The target is a bacterial SWIM-type domain-containing protein: MISKIQKAKEYASEPHRIQFKQFTVQFDGIHDGHTVTYNEGQWHCDCHYFEGHGICSHTMAMERVLGVMLPEREQETP

Starting nanobody (numbered sequentially along the chain): EVQLVESGGGVVQPGGSLRLSCVASRIISSDNAMAWYRQTPGNQRDWLATIMGRGSTNYADSVKGRFTVSRDNAKNTVYLQMNSLRPEDTALYYCRDYDNDYWGQGTLVTVSS

Predicted structure:
């Protein structure tokens, strides 16, 4: 007996099977909404803080929410 | 409670290379974002590079292609490899722990002929 519904419930509890490659989300902050993108290890946010720091509360929050579903990246030292 | 210690600064000729290290006194979690900044007298600290806990990186345009940030979480260390150094890279270089908003004491880099 095979149940696609039961398998889906099992998969949904196993986030390590998921690896995000690229996405765009609308992030609703307390005062403003912002577009956050991720592309193969490259974060971007349209907020002013990100422009001057390469990081912001939105990208940090997304990293925490997605956790293991973001592939670990090795830094290249040619 | 967390202390960050930068090292590896020194005097180098234009076109030279240096590798800076930033060692944390406690374990840096895999969620922890770290960054490098630099400061010249009378100016605000300028952002250079950021590395997220899972290895994603971002660079300021002024250093992209010349500087590389990396991390070794097993050693609680973040590195900044600086190549093709220019006199305008002369500054005090700081690392920053974004999770706890800590800064190191800085390491001086002087690029002089």
């Amino acid at each position: 007996m095979i149940s696609k519904i039961q398998k889906a419930k099992e998969y949904a509890s196993e986030p390590h099977r998921i690896q995000f490659k690229q996405f765009t989300v609308q992030f609703d902050g307390i005062h403003d909404g912002h577009t956050v993108t991720y592309n193969e290890g490259q974060w971007h946010c349209d907020c002013h803080y990100f422009e001057g720091h390469g990081i912001c509360s939105h990208t940090m929050a997304m990293e925490r929410v997605l956790g293991v579903m973001l592939p670990e990246r090795e830094q290249e030292t040619p | 409670e967390v202390q960050l210690v930068e090292s590896g600064g020194g005097v180098v000729q234009p076109g030279g290379s240096l590798r800076l290290s930033c060692v944390a006194s406690r374990i840096i979690s895999s969620d922890n974002a770290m960054a490098w900044y630099r400061q010249t007298p009378g100016n605000q600290r300028d952002w250079l590079a950021t590395i997220m806990g899972r290895g994603s990186t971002n660079y300021a345009d002024s250093v992209k292609g010349r500087f590389t940030v990396s991390r070794d979480n097993a050693k609680n260390t973040v590195y900044l490899q600086m190549n093709s150094l220019r006199p305008e890279d002369t500054a005090l270089y700081y690392c920053r722990d974004y999770d706890n908003d800590y800064w190191g004491q800085g390491t001086l880099v002087t690029v002089s002929s």

All structures and binding outcomes here were predicted by a model; none were measured.

The first candidate was D31N + S56T + Y98F. In the binder, Asp31 (CDR1) grazed target Arg64, Ser56 (CDR2) hydrogen-bonded to the target's Gly41 backbone, and Tyr98 (CDR3) lay against target Tyr49, Ile55 and Met60. Predicted affinity decreased. Asn31 made no lasting contact, Thr56 reached target Trp43 but lost the hydrogen bond, and Phe98 left Met60. Binder Arg96 also lost its bond to Tyr49, so polar losses may have contributed.

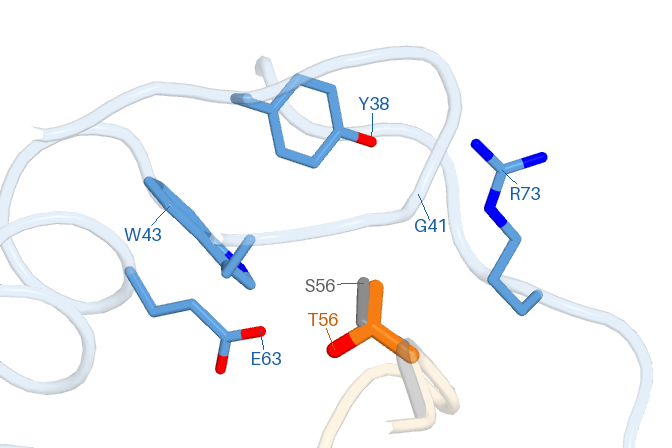
S56T near target Tyr38, Gly41 and Trp43, with the old side chain gray, the new one orange and the target blue. The close-ups each come from a single predicted structure, whose polar contacts are dashed; a bond that most other predictions lack is treated as absent in the text.

Next came G53S + R54G + Y98M. Besides Tyr98, this replaced Gly53, which brushed target Glu63, and Arg54, which bonded to the backbone of target Gly67, Leu70 and Arg73 and leaned on Glu72. It ranked far lower. Ser53 and Gly54 both bonded to Glu63, and Met98 met target His53 and Ile55, apparently poor compensation for the arginine's hold on the target loop.

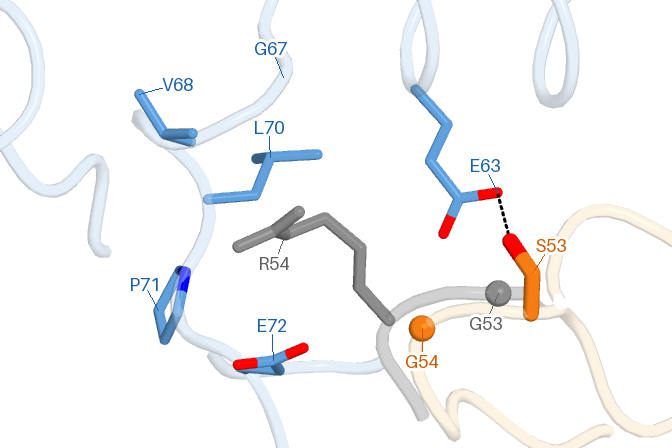
G53S + R54G beside target Glu63, Gly67, Leu70 and Glu72.

D31I + Y98R replaced the barely engaged Asp31 and the ring covering target Tyr49, Ile55 and Met60. This candidate was predicted to bind more tightly and became the baseline. Ile31 had no steady partner, while Arg98 lay along Tyr49 and Ile55 and took over from binder Arg96 in bonding to Tyr49. Arginine's aliphatic stem and polar tip plausibly suited that surface, though neither edit was tested alone.

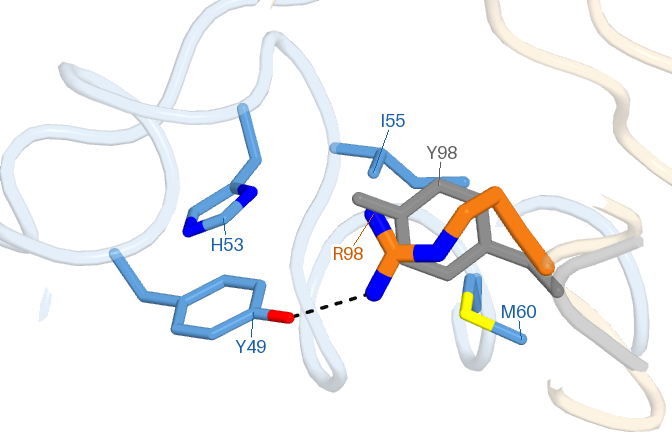
Y98R with target Tyr49, His53, Ile55 and Met60.

M52L + R54Q altered CDR2, where Met52 rested on target Ile55, Met60 and Glu63, and Arg54 now formed a salt bridge with target Glu72. Binding became much less likely, by the model, which could not place the nanobody reliably. Glutamine lacks the charge and leucine is branched and shorter than methionine, so either could have been responsible.

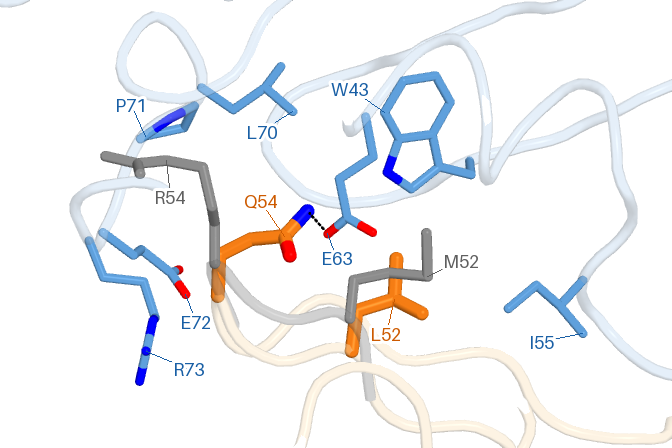
M52L + R54Q near target Ile55, Glu63 and Glu72.

In A33R + R54I + R98V, the outgoing residues were Ala33, just reaching target Ile55, Arg54 on target Glu72, and Arg98 on target Tyr49 and Ile55. The combination was expected to reduce affinity. Arg33 paired with target Glu63 but sat near the like-charged target Arg64. Ile54 contacted target Glu63 and Leu70 and kept the backbone bond to Arg73, while Val98 met target Ile55 and Met60. Repulsion and the missing Glu72 salt bridge were plausible costs.

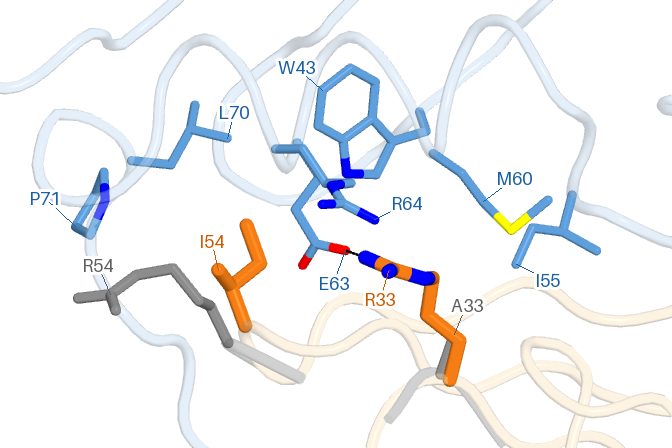
A33R + R54I among target Ile55, Glu63, Arg64 and Leu70.

G55P + S56T changed adjacent CDR2 residues: Gly55, whose backbone bonded to target Gln75, and Ser56, bonded to target Gly41. Predicted affinity increased, and both edits were carried forward. Pro55 nestled against target Arg73 and Gln75. Thr56 fitted against target Tyr38, Gly41 and Trp43 and hydrogen-bonded to Trp43 and Glu63. The same threonine had made neither bond in the first candidate, suggesting that proline's rigidity helped position it.

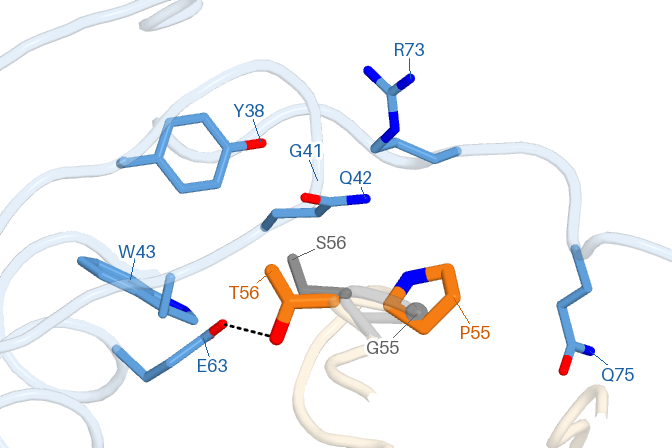
G55P + S56T with target Tyr38, Trp43, Glu63, Arg73 and Gln75.

In CDR3, R98F + D99L replaced the arginine bonded to target Tyr49 and the aspartate paired with target Arg64. The result ranked lower. Phe98 contacted target Tyr49, His53 and Ile55, but Leu99 found no stable partner. The added hydrophobic surface probably did not repay the lost hydrogen bond and salt bridge.

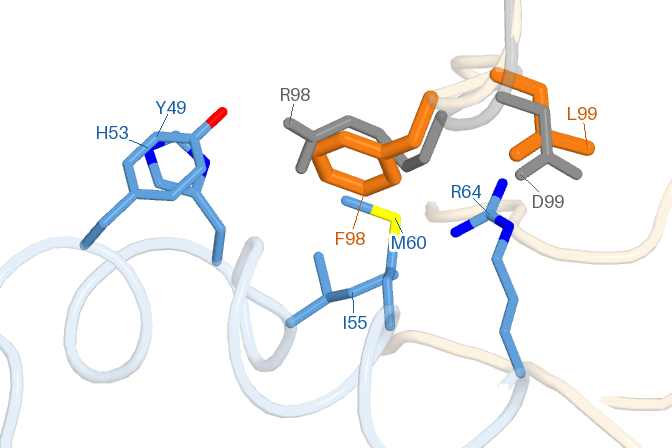
R98F + D99L facing target Tyr49, His53, Ile55 and Arg64.

N58K + R96P involved Asn58, bonded to the backbone of target Trp43, and Arg96, by then only skimming target Tyr49 and His53. Predicted affinity fell sharply. No dependable pose emerged, but lysine may have been too long for the backbone bond, and proline may have distorted the base of CDR3.

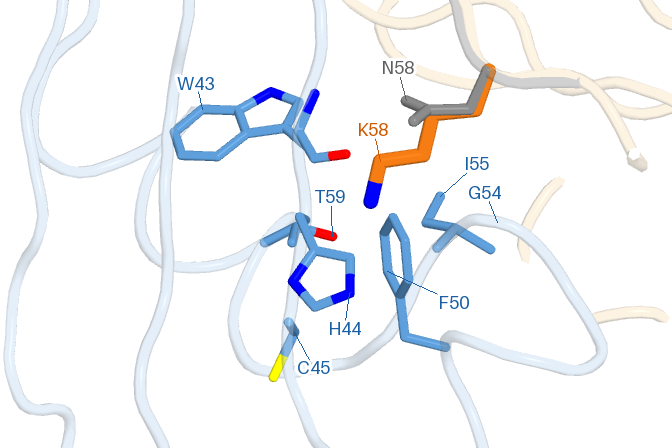
N58K overlaid on the baseline pose, near target Trp43, Gly54 and Ile55.

P55A + R98L exchanged the proline against target Arg73 and Gln75 and the arginine against target Tyr49 and Ile55. It was predicted to bind far more weakly, and its placement was uncertain. A looser CDR2 was one possible cause, although the leucine's effect could not be separated out.

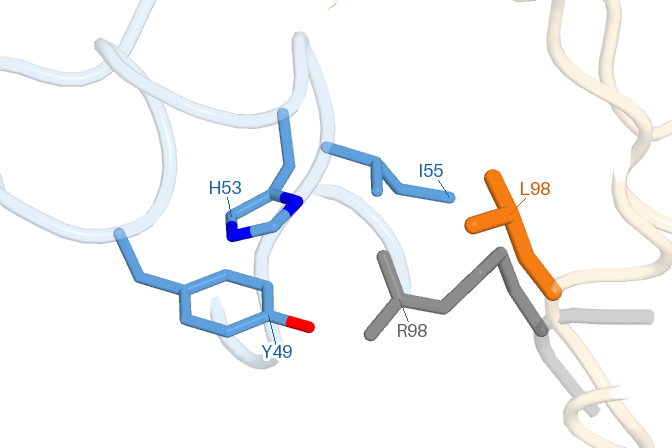
R98L beside target Tyr49, His53 and Ile55.

Then came T50S + T57D + R96Y. Thr50 bonded to the target's His53 backbone and touched its Ile55, Thr57 shared a backbone bond with target Gly41, and Arg96 lightly met target Tyr49 and His53. This candidate ranked far below the baseline. With no trustworthy complex, the contacts could not explain why.

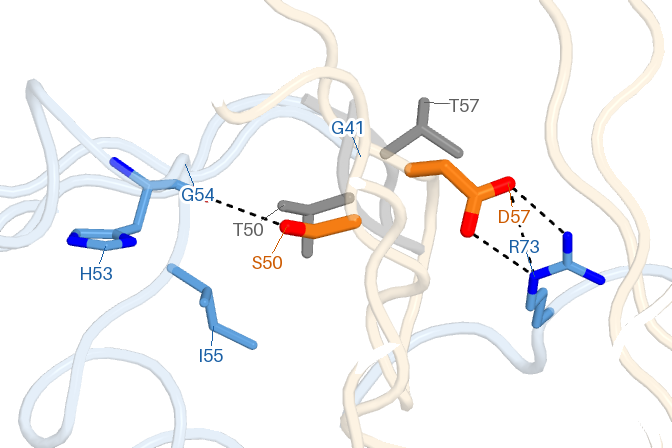
T50S + T57D near target Gly41, His53 and Ile55.

I51Y + R54L enlarged Ile51, which scarcely reached target Gln75, and replaced Arg54, which engaged target Val68, Glu72 and Arg73. By the model, it was much less likely to bind. The pose was unresolved; leucine could not supply the salt bridge, and tyrosine might have crowded CDR2.

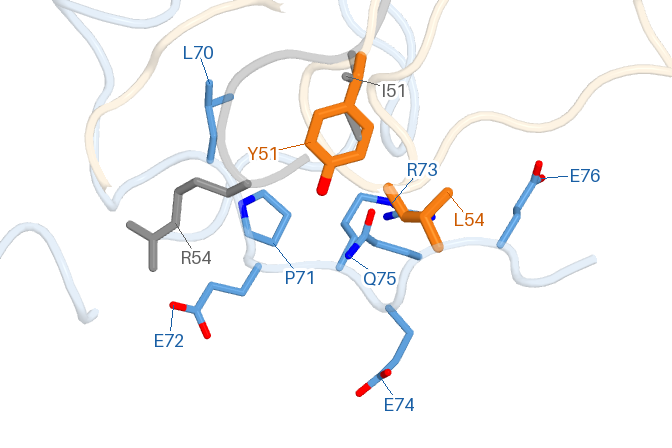
I51Y + R54L overlaid on the baseline pose, by target Glu72, Arg73 and Gln75.

A33L + T50N changed two neighbors of target Ile55: the marginal Ala33, and Thr50, also bonded to target His53. Predicted affinity decreased. Leu33 reached Ile55, while Asn50 left it and bonded to the backbone of target His53 and Gly54. Binder Met52 meanwhile lost target Trp43, Thr59 and Met60, so the new contacts may have come at the expense of better ones nearby.

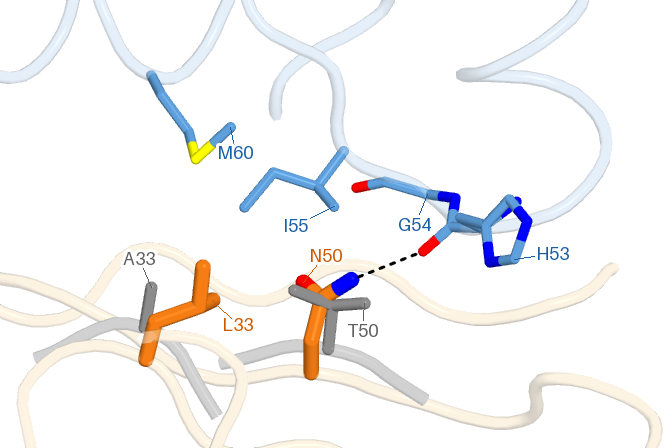
A33L + T50N with target His53, Gly54, Ile55 and Met60.

R54P + Y59N replaced the arginine paired with target Glu72 and a tyrosine at the fringe of target Glu76. The pair was expected to reduce affinity greatly and gave no reliable pose. Proline removes both the charge and the backbone NH, which could have disrupted pairing with the target loop.

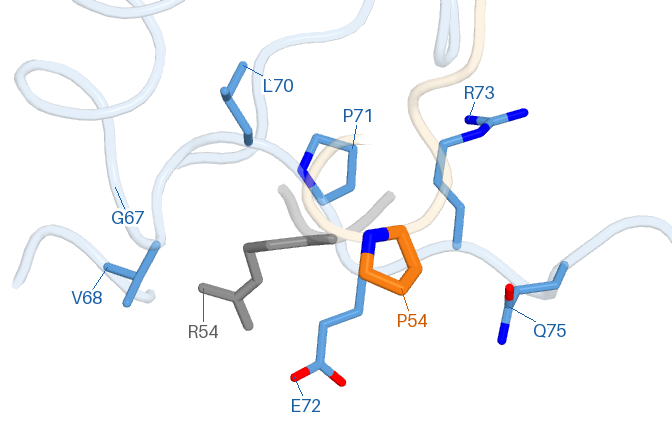
R54P overlaid on the baseline pose, near target Val68, Glu72 and Arg73.

R54G + R98M swapped the arginines contacting target Glu72 and Tyr49, respectively. It ranked much lower, with no clear binding mode. The earlier results at position 54 made R54G the likelier culprit, without proving it.

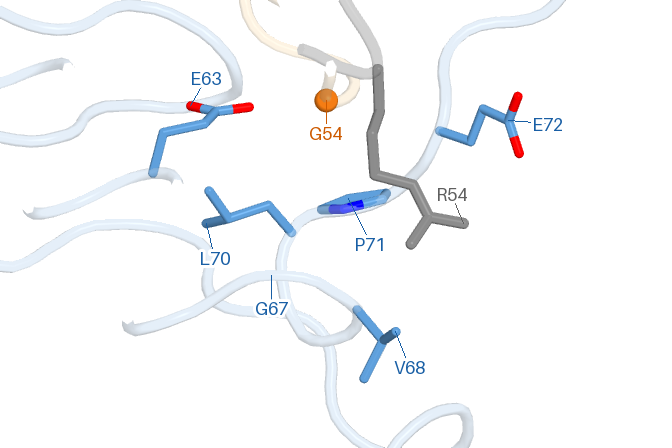
R54G beside target Val68, Leu70 and Glu72.

S29E + S30D + R98V changed two CDR1 serines with no lasting target contact, plus Arg98 on target Tyr49 and Ile55. It was predicted to bind more tightly and became the baseline. Val98 settled on target Ile55 and Met60, a natural match for a compact hydrophobic residue, and binder Ile31 now contacted target Glu63 and Arg64. Glu29 and Asp30 stayed unengaged, so any contribution was presumably through loop shape or overall charge. Valine had made the same contacts alongside A33R + R54I, which suggested that those companions caused the earlier decline.

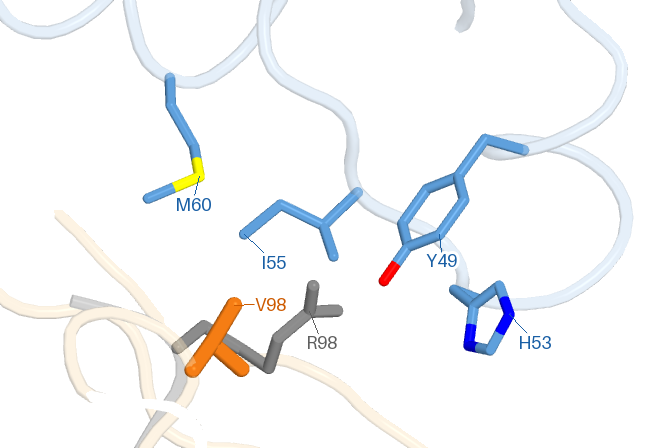
R98V with target Tyr49, His53, Ile55 and Met60.

I31W + P55N + T57Q altered Ile31 on target Glu63 and Arg64, Pro55 on target Arg73 and Gln75, and Thr57 on target Gly41. Predicted affinity dropped steeply. Trp31 kept only Arg64, Asn55 shifted toward target Pro71 and Glu72, and Gln57 preserved the backbone bond. Binder Arg54 lost its bonds to target Leu70 and Arg73, consistent with the proline having held its neighbor in place.

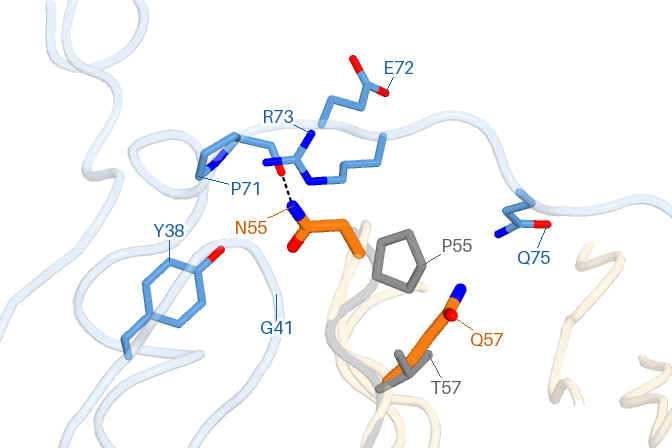
P55N + T57Q near target Gly41, Pro71, Glu72 and Arg73.

R54G + P55G replaced the side chains lying along the target loop from Val68 to Gln75. The candidate was far less likely to bind, by the model, and could not be docked with confidence. Consecutive glycines probably cost both contact surface and rigidity.

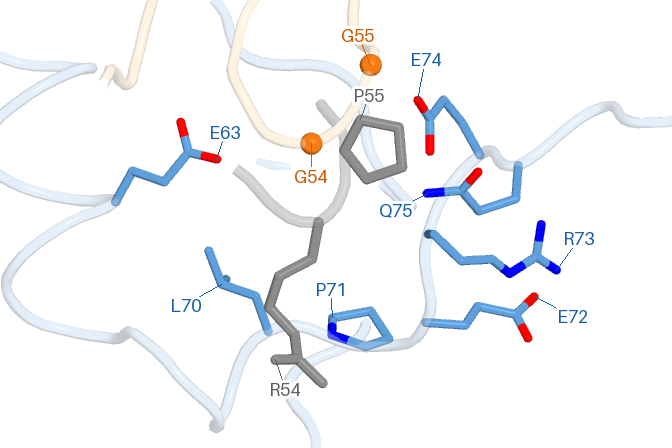
R54G + P55G along target Leu70, Glu72, Arg73 and Gln75.

The best design therefore carried S29E + S30D + D31I + G55P + S56T + Y98V. It ranked far higher than the start, with a confidently predicted interface.

Final sequence: EVQLVESGGGVVQPGGSLRLSCVASRIIEDINAMAWYRQTPGNQRDWLATIMGRPTTNYADSVKGRFTVSRDNAKNTVYLQMNSLRPEDTALYYCRDVDNDYWGQGTLVTVSS

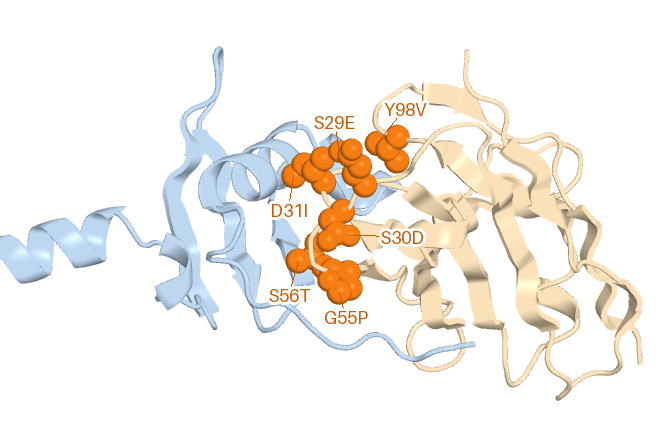
The final complex, with the target pale blue, the binder pale orange and side chains differing from the start as orange spheres.

For this target, the predictions favored an interface carried mainly by the binder's CDR2. That meant arginine at 54 to pair with target Glu72 and hold the adjacent backbone, rigid proline at 55, and threonine at 56 against target Tyr38 and Trp43. Flexible, hydrophobic Met52 covered target Ile55 and Met60, while the short polar Thr50 and Asn58 bonded to target backbone. Framework Tyr37 and Trp47, never edited, held target His53. At binder position 98, valine or arginine featured in the higher-ranking designs, and isoleucine at 31 added contact with a target helix.

The predictions disfavored every candidate that replaced Arg54 or Pro55, as well as those that lost Met52's packing on target Met60, removed Asp99 or put a positive charge beside target Arg64. Since edits always came in groups, these preferences are inferences, best supported at positions 54 and 55.